Mutations at the interface between a minibinder and a lipocalin-like protein

A leucine set between two acidic residues in a loop marked the site on the target, a lipocalin-like domain-containing protein from the Terrabacteria group. The binder was a 71-residue minibinder with two helices and a C-terminal tail. All structures and binding effects were predicted by computation, and none was measured.

Target sequence: MERRTPFVGTWDVVSSPDFDYDYLSMEVAPYVRLRQEGGRIVGNYQVGLQTGNLDGWLEGADRVVFSFEGMDELDPVNGAGTLSLKDDRLTFVLRYHQGDGFTYECERRR

Starting binder: MTPEEWARMEAIRPEFLYLLANFKEIVLKLKGGIELTEEEERFKREHEPRFEELRKEMKFFVEKLMPNRRR

This is the structural model for those sequences.
């Protein structure tokens, strides 16, 4: 990729409609870390006891569509999701294969 | 959660997370058909009953932290 996207960096998860922050921060400060590899957006995350890697691409200027794989506690999980950027705030959505969708609101780590 | 429940969760959290990290590695090996080392077998034997107790207790607390969701 010729240009650095505004997605690149580390984003702190600050809230979720789906989980109390005390769950999100149970093991580590919850985050999603993004980097650009050629035409791909790749990264890793931890939110509570859920961890994983994601790999996706830009859809327009302010959206990434990705697939992910990881763990929920001891269970292997996978699915698809989106990253949406507005006013330096990131909305991170994980939709589990044959499961629920979860939304996390993030702020850029300075 | 009540103050007593918060205190209990905080008290068990370090041991729970320590055991979880170790059992993640063991579970991945077993799923892959990889034989455990002698040290891993000993760890599993020594800690599995305690870990299962903590998992049940932690599940109770985690469910209270997901008021609009279930797993």
């Amino acid at each position: 990729m010729e240009r650095r996207t505004p997605f690149v960096g580390t984003w702190d998860v600050v809230s979720s409609p789906d989980f109390d922050y005390d769950y999100l921060s149970m093991e580590v400060a919850p985050y999603v870390r993004l980097r650009q590899e050629g035409g791909r957006i790749v990264g890793n995350y931890q939110v509570g006891l859920q961890t994983g890697n994601l790999d996706g691409w830009l859809e327009g200027a302010d959206r990434v569509v990705f697939s992910f794989e990881g763990m929920d506690e001891l269970d292997p999980v996978n699915g698809a999701g989106t990253l949406s950027l507005k006013d330096d705030r990131l909305t991170f959505v994980l939709r589990y294969h044959q499961g629920d969708g979860f939304t996390y609101e993030c702020e850029r780590r300075r | 959660m009540t103050p007593e429940e918060w205190a209990r969760m905080e008290a068990i959290r370090p041991e729970f997370l320590y055991l979880l990290a170790n059992f993640k590695e063991i579970v991945l090996k077993l799923k892959g058909g990889i034989e455990l080392t002698e040290e891993e077998e000993r760890f599993k034997r020594e800690h599995e009953p305690r870990f299962e107790e903590l998992r049940k207790e932690m599940k109770f607390f985690v469910e209270k932290l997901m008021p609009n969701r279930r797993r």

That leucine, target L74, was surrounded by binder L20, K24 and V27 from helix 1 and F51 and R55 from helix 2. The binder also followed the target's acid-rich stretch from D18 to E27. Each design was compared with the reference, the best binder up to that point, initially the starting sequence.

Incorporating F51H and L65F, both in helix 2, was predicted to leave affinity about the same. H51 lost most of the packing against target L74, while F65 kept the leucine's contacts and also reached target M26. The effects may have been small or may have cancelled, and neither mutation was kept.

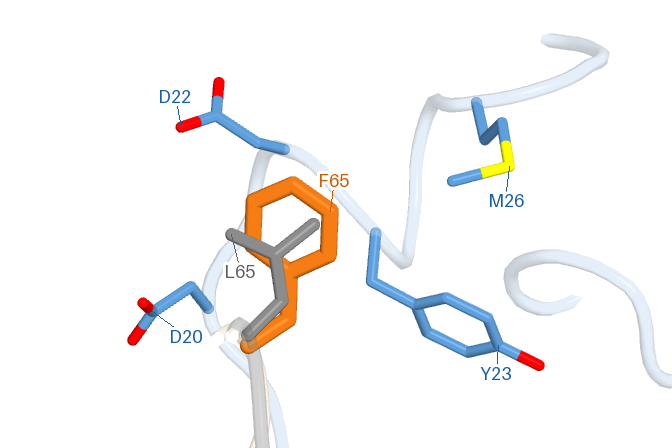
L65F beside target D20, D22, Y23 and M26, with the old side chain gray, the new one orange and target residues blue. Each close-up shows one of several predicted models, with close polar atoms joined by dashes; the text follows the consensus of the predictions, so the two can differ.

When the binder carried M9V and L65K, its predicted affinity fell. V9 in helix 1 lost a marginal contact with target M26. K65 formed a salt bridge with target D20 but gave up the backbone hydrogen bond to it and the packing on target D22 and Y23, and binder R69 also lost contacts. The new charge pair probably did not repay these losses, and both mutations were discarded.

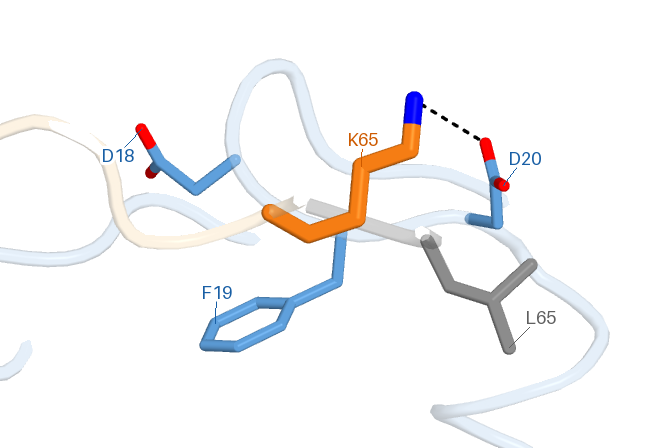
L65K near target D18, F19 and D20, with the old binder laid onto the new pose.

Modelling of R71T indicated essentially unaltered binding. The binder's terminal residue lost its salt bridge and packing with target D72, which suggested that they contributed little. The reference stood.

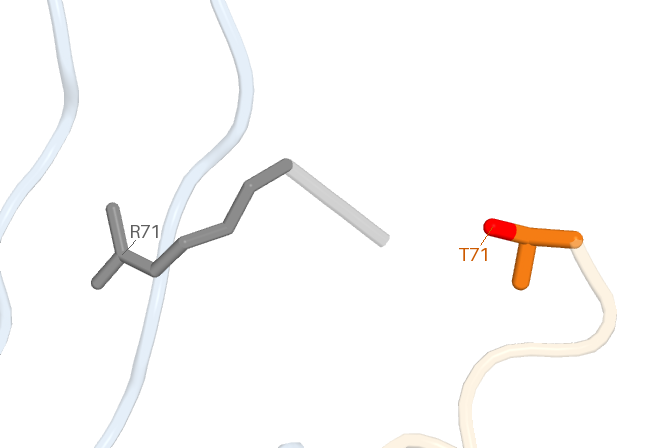
R71T, with the old binder laid onto the new pose and no target residue close enough to draw.

In silico, F16L lowered affinity. F16 in helix 1 had rested against target L49, and the mutant could not be placed reliably on the target. The aromatic ring may have filled space that leucine could not, and it was retained.

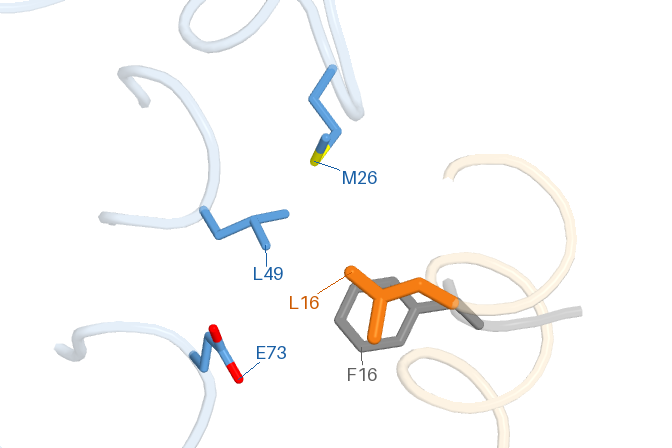
F16L with target M26, L49 and E73.

The L17N mutation in helix 1 compromised predicted affinity. Asparagine still lay against target E27 and added a hydrogen bond to the backbone of target M26, while binder R69 lost its packing on target D18 and F102. The new bond perhaps failed to offset the cost of partly burying a polar amide, and L17 stayed.

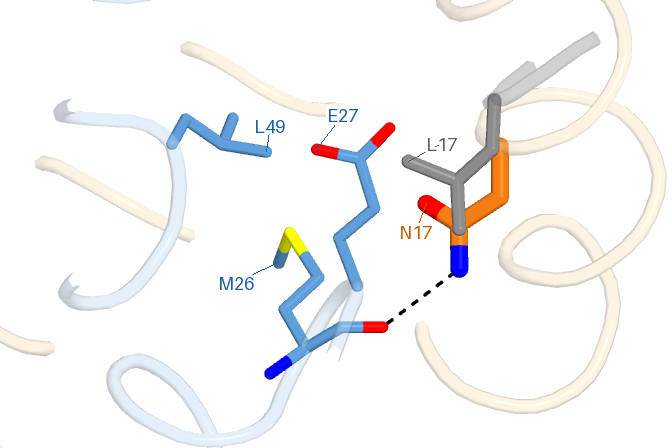
L17N with target M26, E27 and L49.

Together, P67K and R69Q in the tail appeared to leave computed affinity higher. P67 had made no lasting contact, whereas K67 lay along target P17, D18 and F19 and hydrogen-bonded to the backbones of target S16 and D18. Q69 relinquished the arginine's contacts with target D18, G101 and F102. Unlike proline, lysine has a backbone NH and more conformational freedom, which plausibly helped the main chains pair, although neither mutation was tested alone. This design became the reference.

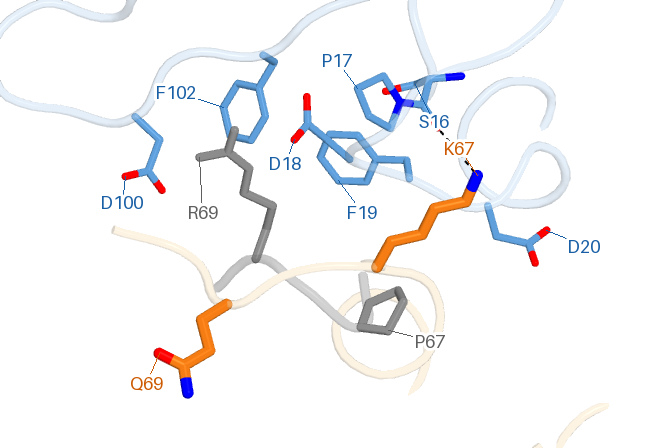
P67K and R69Q with target S16 to D20, D100 and F102.

Introducing L20F in helix 1 was not expected to alter affinity appreciably. The ring kept the packing on target E73 and L74 and extended it to target E27 and L49. The broader contact brought no evident benefit, so L20 remained.

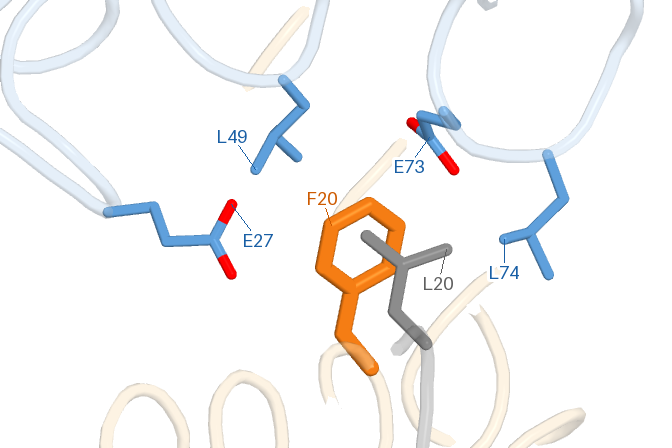
L20F among target E27, L49, E73 and L74.

With W6R in the binder, modelled affinity rose. The tryptophan, early in helix 1, had leaned on target D22, and arginine formed a salt bridge there instead. Binder K24 also gained a salt bridge with target E27. A cation probably suited this acidic surface better than a bulky aromatic group, and W6R was carried forward.

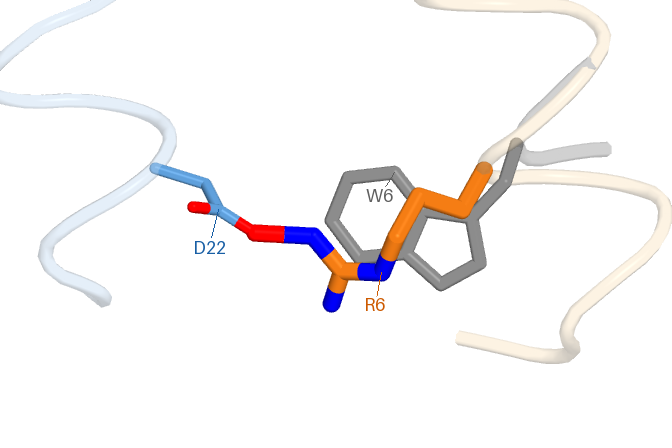
W6R beside target D22.

The calculation for F51K with M66Q returned little change in binding. K51 in helix 2 only grazed target L74, and Q66 in the tail met target F19 as methionine had. Neither position seemed to require a hydrophobic residue, and the reference was unchanged.

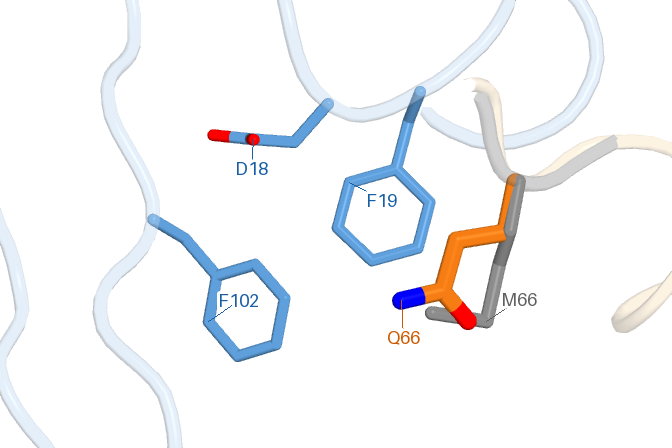
M66Q with target D18, F19 and F102.

In silico, V62Y with Q69F lowered affinity sharply. Y62 in helix 2 still contacted target Y23, and position 69 in the tail remained disengaged, but binder R13 lost its hydrogen bond to the backbone of target M26. The larger tyrosine may have shifted the helices, although the contacts did not fully explain so large a loss or assign it to one mutation. Both were rejected.

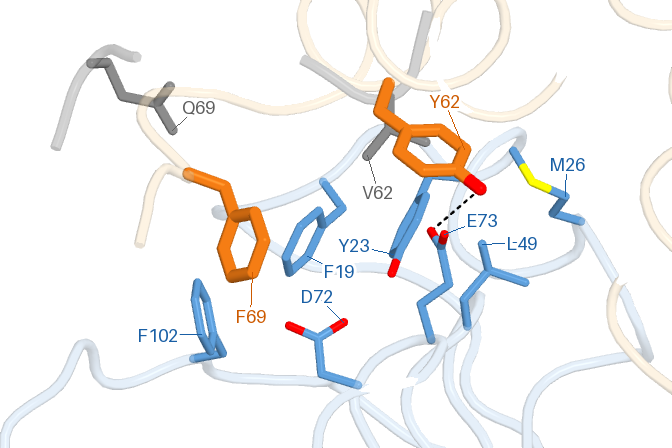
V62Y and Q69F with target residues including F19, Y23, M26 and F102.

The L17R and L65F mutations severely compromised predicted affinity. The leucines had packed against target E27 and against target D20, D22 and Y23, respectively, and without them no dependable bound arrangement emerged. Because L65F had been tolerated alongside F51H, suspicion fell on R17, which perhaps fitted poorly despite the nearby glutamate. Neither was adopted.

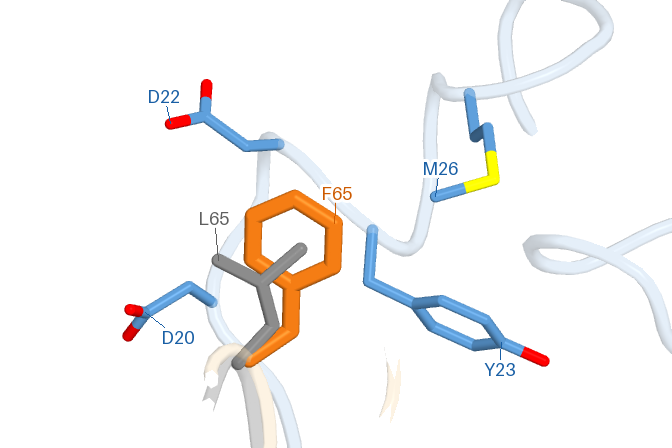
L65F with target D20, D22, Y23 and M26.

K24R and F51I seemed, by computation, to leave affinity higher. R24 in helix 1 kept the salt bridge with target E27 but no longer packed against target L74, which I51 in helix 2 scarcely reached. Meanwhile, binder V27 gained contact with target M71, and binder R55 a salt bridge with target D75. The helices may have settled more favorably against this loop, though the credit could not be divided. Both mutations entered the reference.

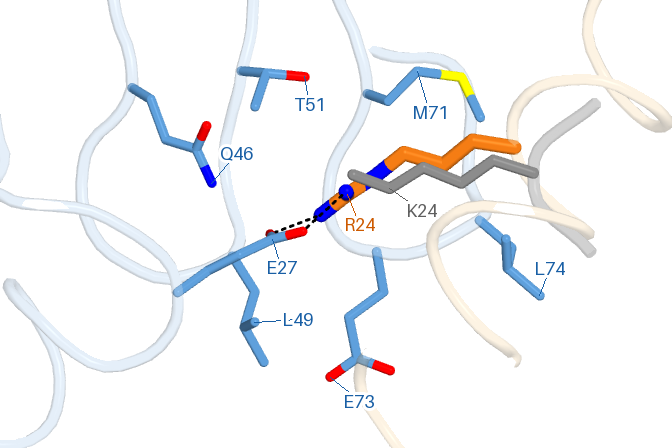
K24R with target residues including E27, L49, M71 and L74.

Incorporating L17I and K31G in helix 1 made little difference to predicted affinity. I17 preserved the packing on target E27, consistent with a preference for an aliphatic residue there, while G31 lost an apparently dispensable contact with target P76. The pair was not retained.

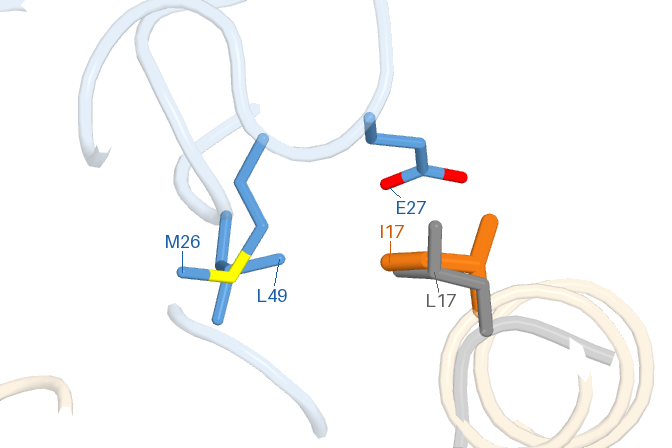
L17I with target M26, E27 and L49.

When the tail carried M66R, computed affinity held steady. Arginine kept the contact with target F19, reached target F102 and formed a salt bridge with target D100. Solvent exposure or the cost of ordering a long side chain may have offset these additions, and M66 stayed.

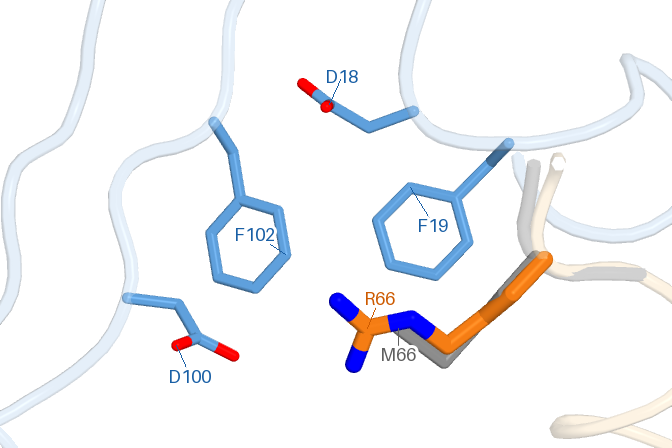
M66R with target D18, F19, D100 and F102.

Modelling of the reversions I51F and K67P indicated impaired binding. F51 regained its packing on target L74, but the contacts of binder V27 with target M71 and binder R55 with target D75 disappeared. P67 lost the hold on target S16 to F19 and merely brushed target D20. New hydrogen bonds from binder R24 and N68 to the target backbone apparently did not compensate, and the reference kept I51 and K67.

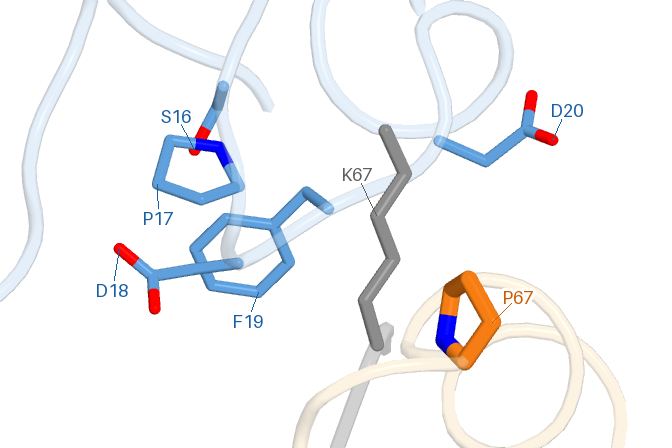
K67P alongside target S16 to D20.

In silico, R13N reduced affinity. The arginine in helix 1 had hydrogen-bonded to the backbone of target M26, which asparagine hardly touched. The shorter side chain presumably could not span the gap, and R13 was kept.

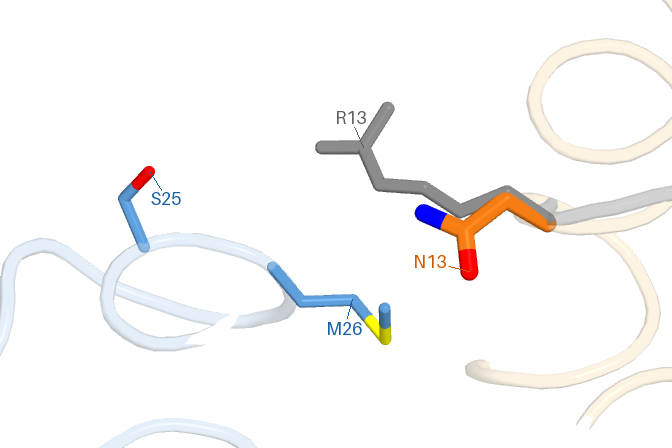
R13N with target S25 and M26.

The L20I and K31I mutations in helix 1 spared predicted affinity. I20 still packed against target E73 and L74, and I31 against target P76, with small rearrangements nearby. Isoleucine seemed an adequate substitute at both positions, but the reference was not replaced.

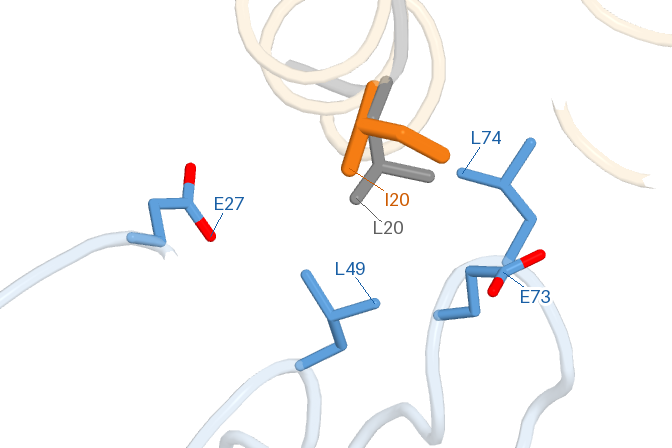
L20I among target E27, L49, E73 and L74.

R6K appeared to leave modelled affinity where it was. Lysine made only glancing contact with target D22, without the salt bridge, and binder R71 gained contact with target D100. The earlier benefit of W6R may therefore have come from positive charge or removal of the tryptophan more than from a specific ion pair. R6 was retained.

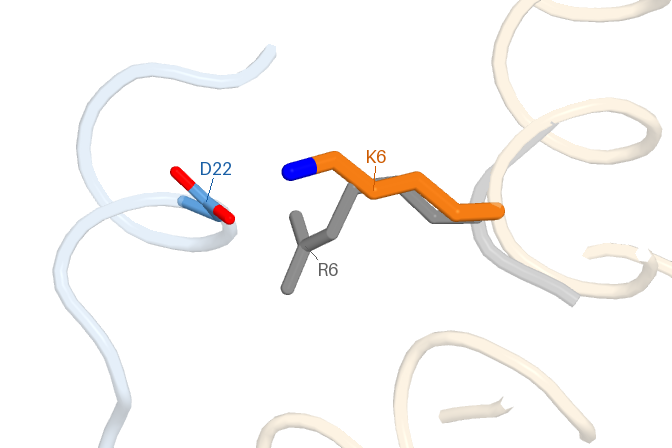
R6K beside target D22.

The best design overall carried W6R, K24R, F51I, P67K and R69Q. It was predicted to bind far better than the starting binder, and its interface was modelled with confidence.

Final binder: MTPEERARMEAIRPEFLYLLANFREIVLKLKGGIELTEEEERFKREHEPRIEELRKEMKFFVEKLMKNQRR

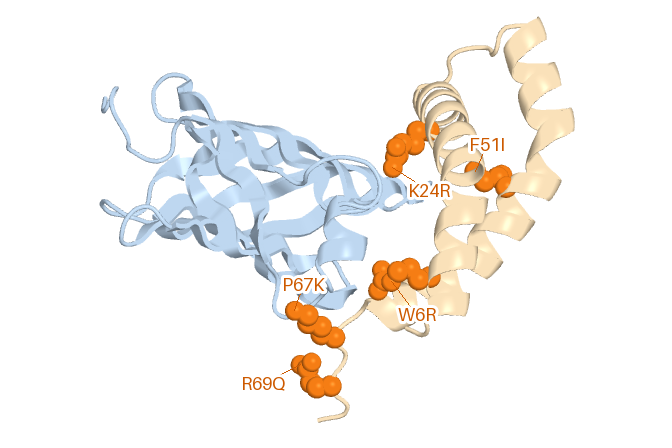
The final complex, with the target pale blue, the binder pale orange and the side chains that differ from the start as orange spheres.

Taken together, the predictions favored a binder that combined hydrophobic packing with hydrogen bonds to the target's backbone and cations near its acidic residues. In helix 1, this meant an aromatic F16 against target L49, leucine or isoleucine at 17, the long R13 reaching the backbone of target M26, and arginine or lysine at 6 near target D22. Binder position 20 accepted several hydrophobic residues against target L74. R24 with I51 was favored as a pair, with binder R55 bridging target E73 and D75, as was K67 with Q69, which laid the tail along target S16 to F19.

Binder positions 31, 66 and 71 were permissive, and extra contacts alone did not ensure a predicted gain. The predictions argued against shortening F16 or R13 and against asparagine at 17. On the less direct evidence of paired mutations, they also disfavored arginine at 17, tyrosine in place of the compact V62, lysine in place of the hydrophobic L65, and proline at 67.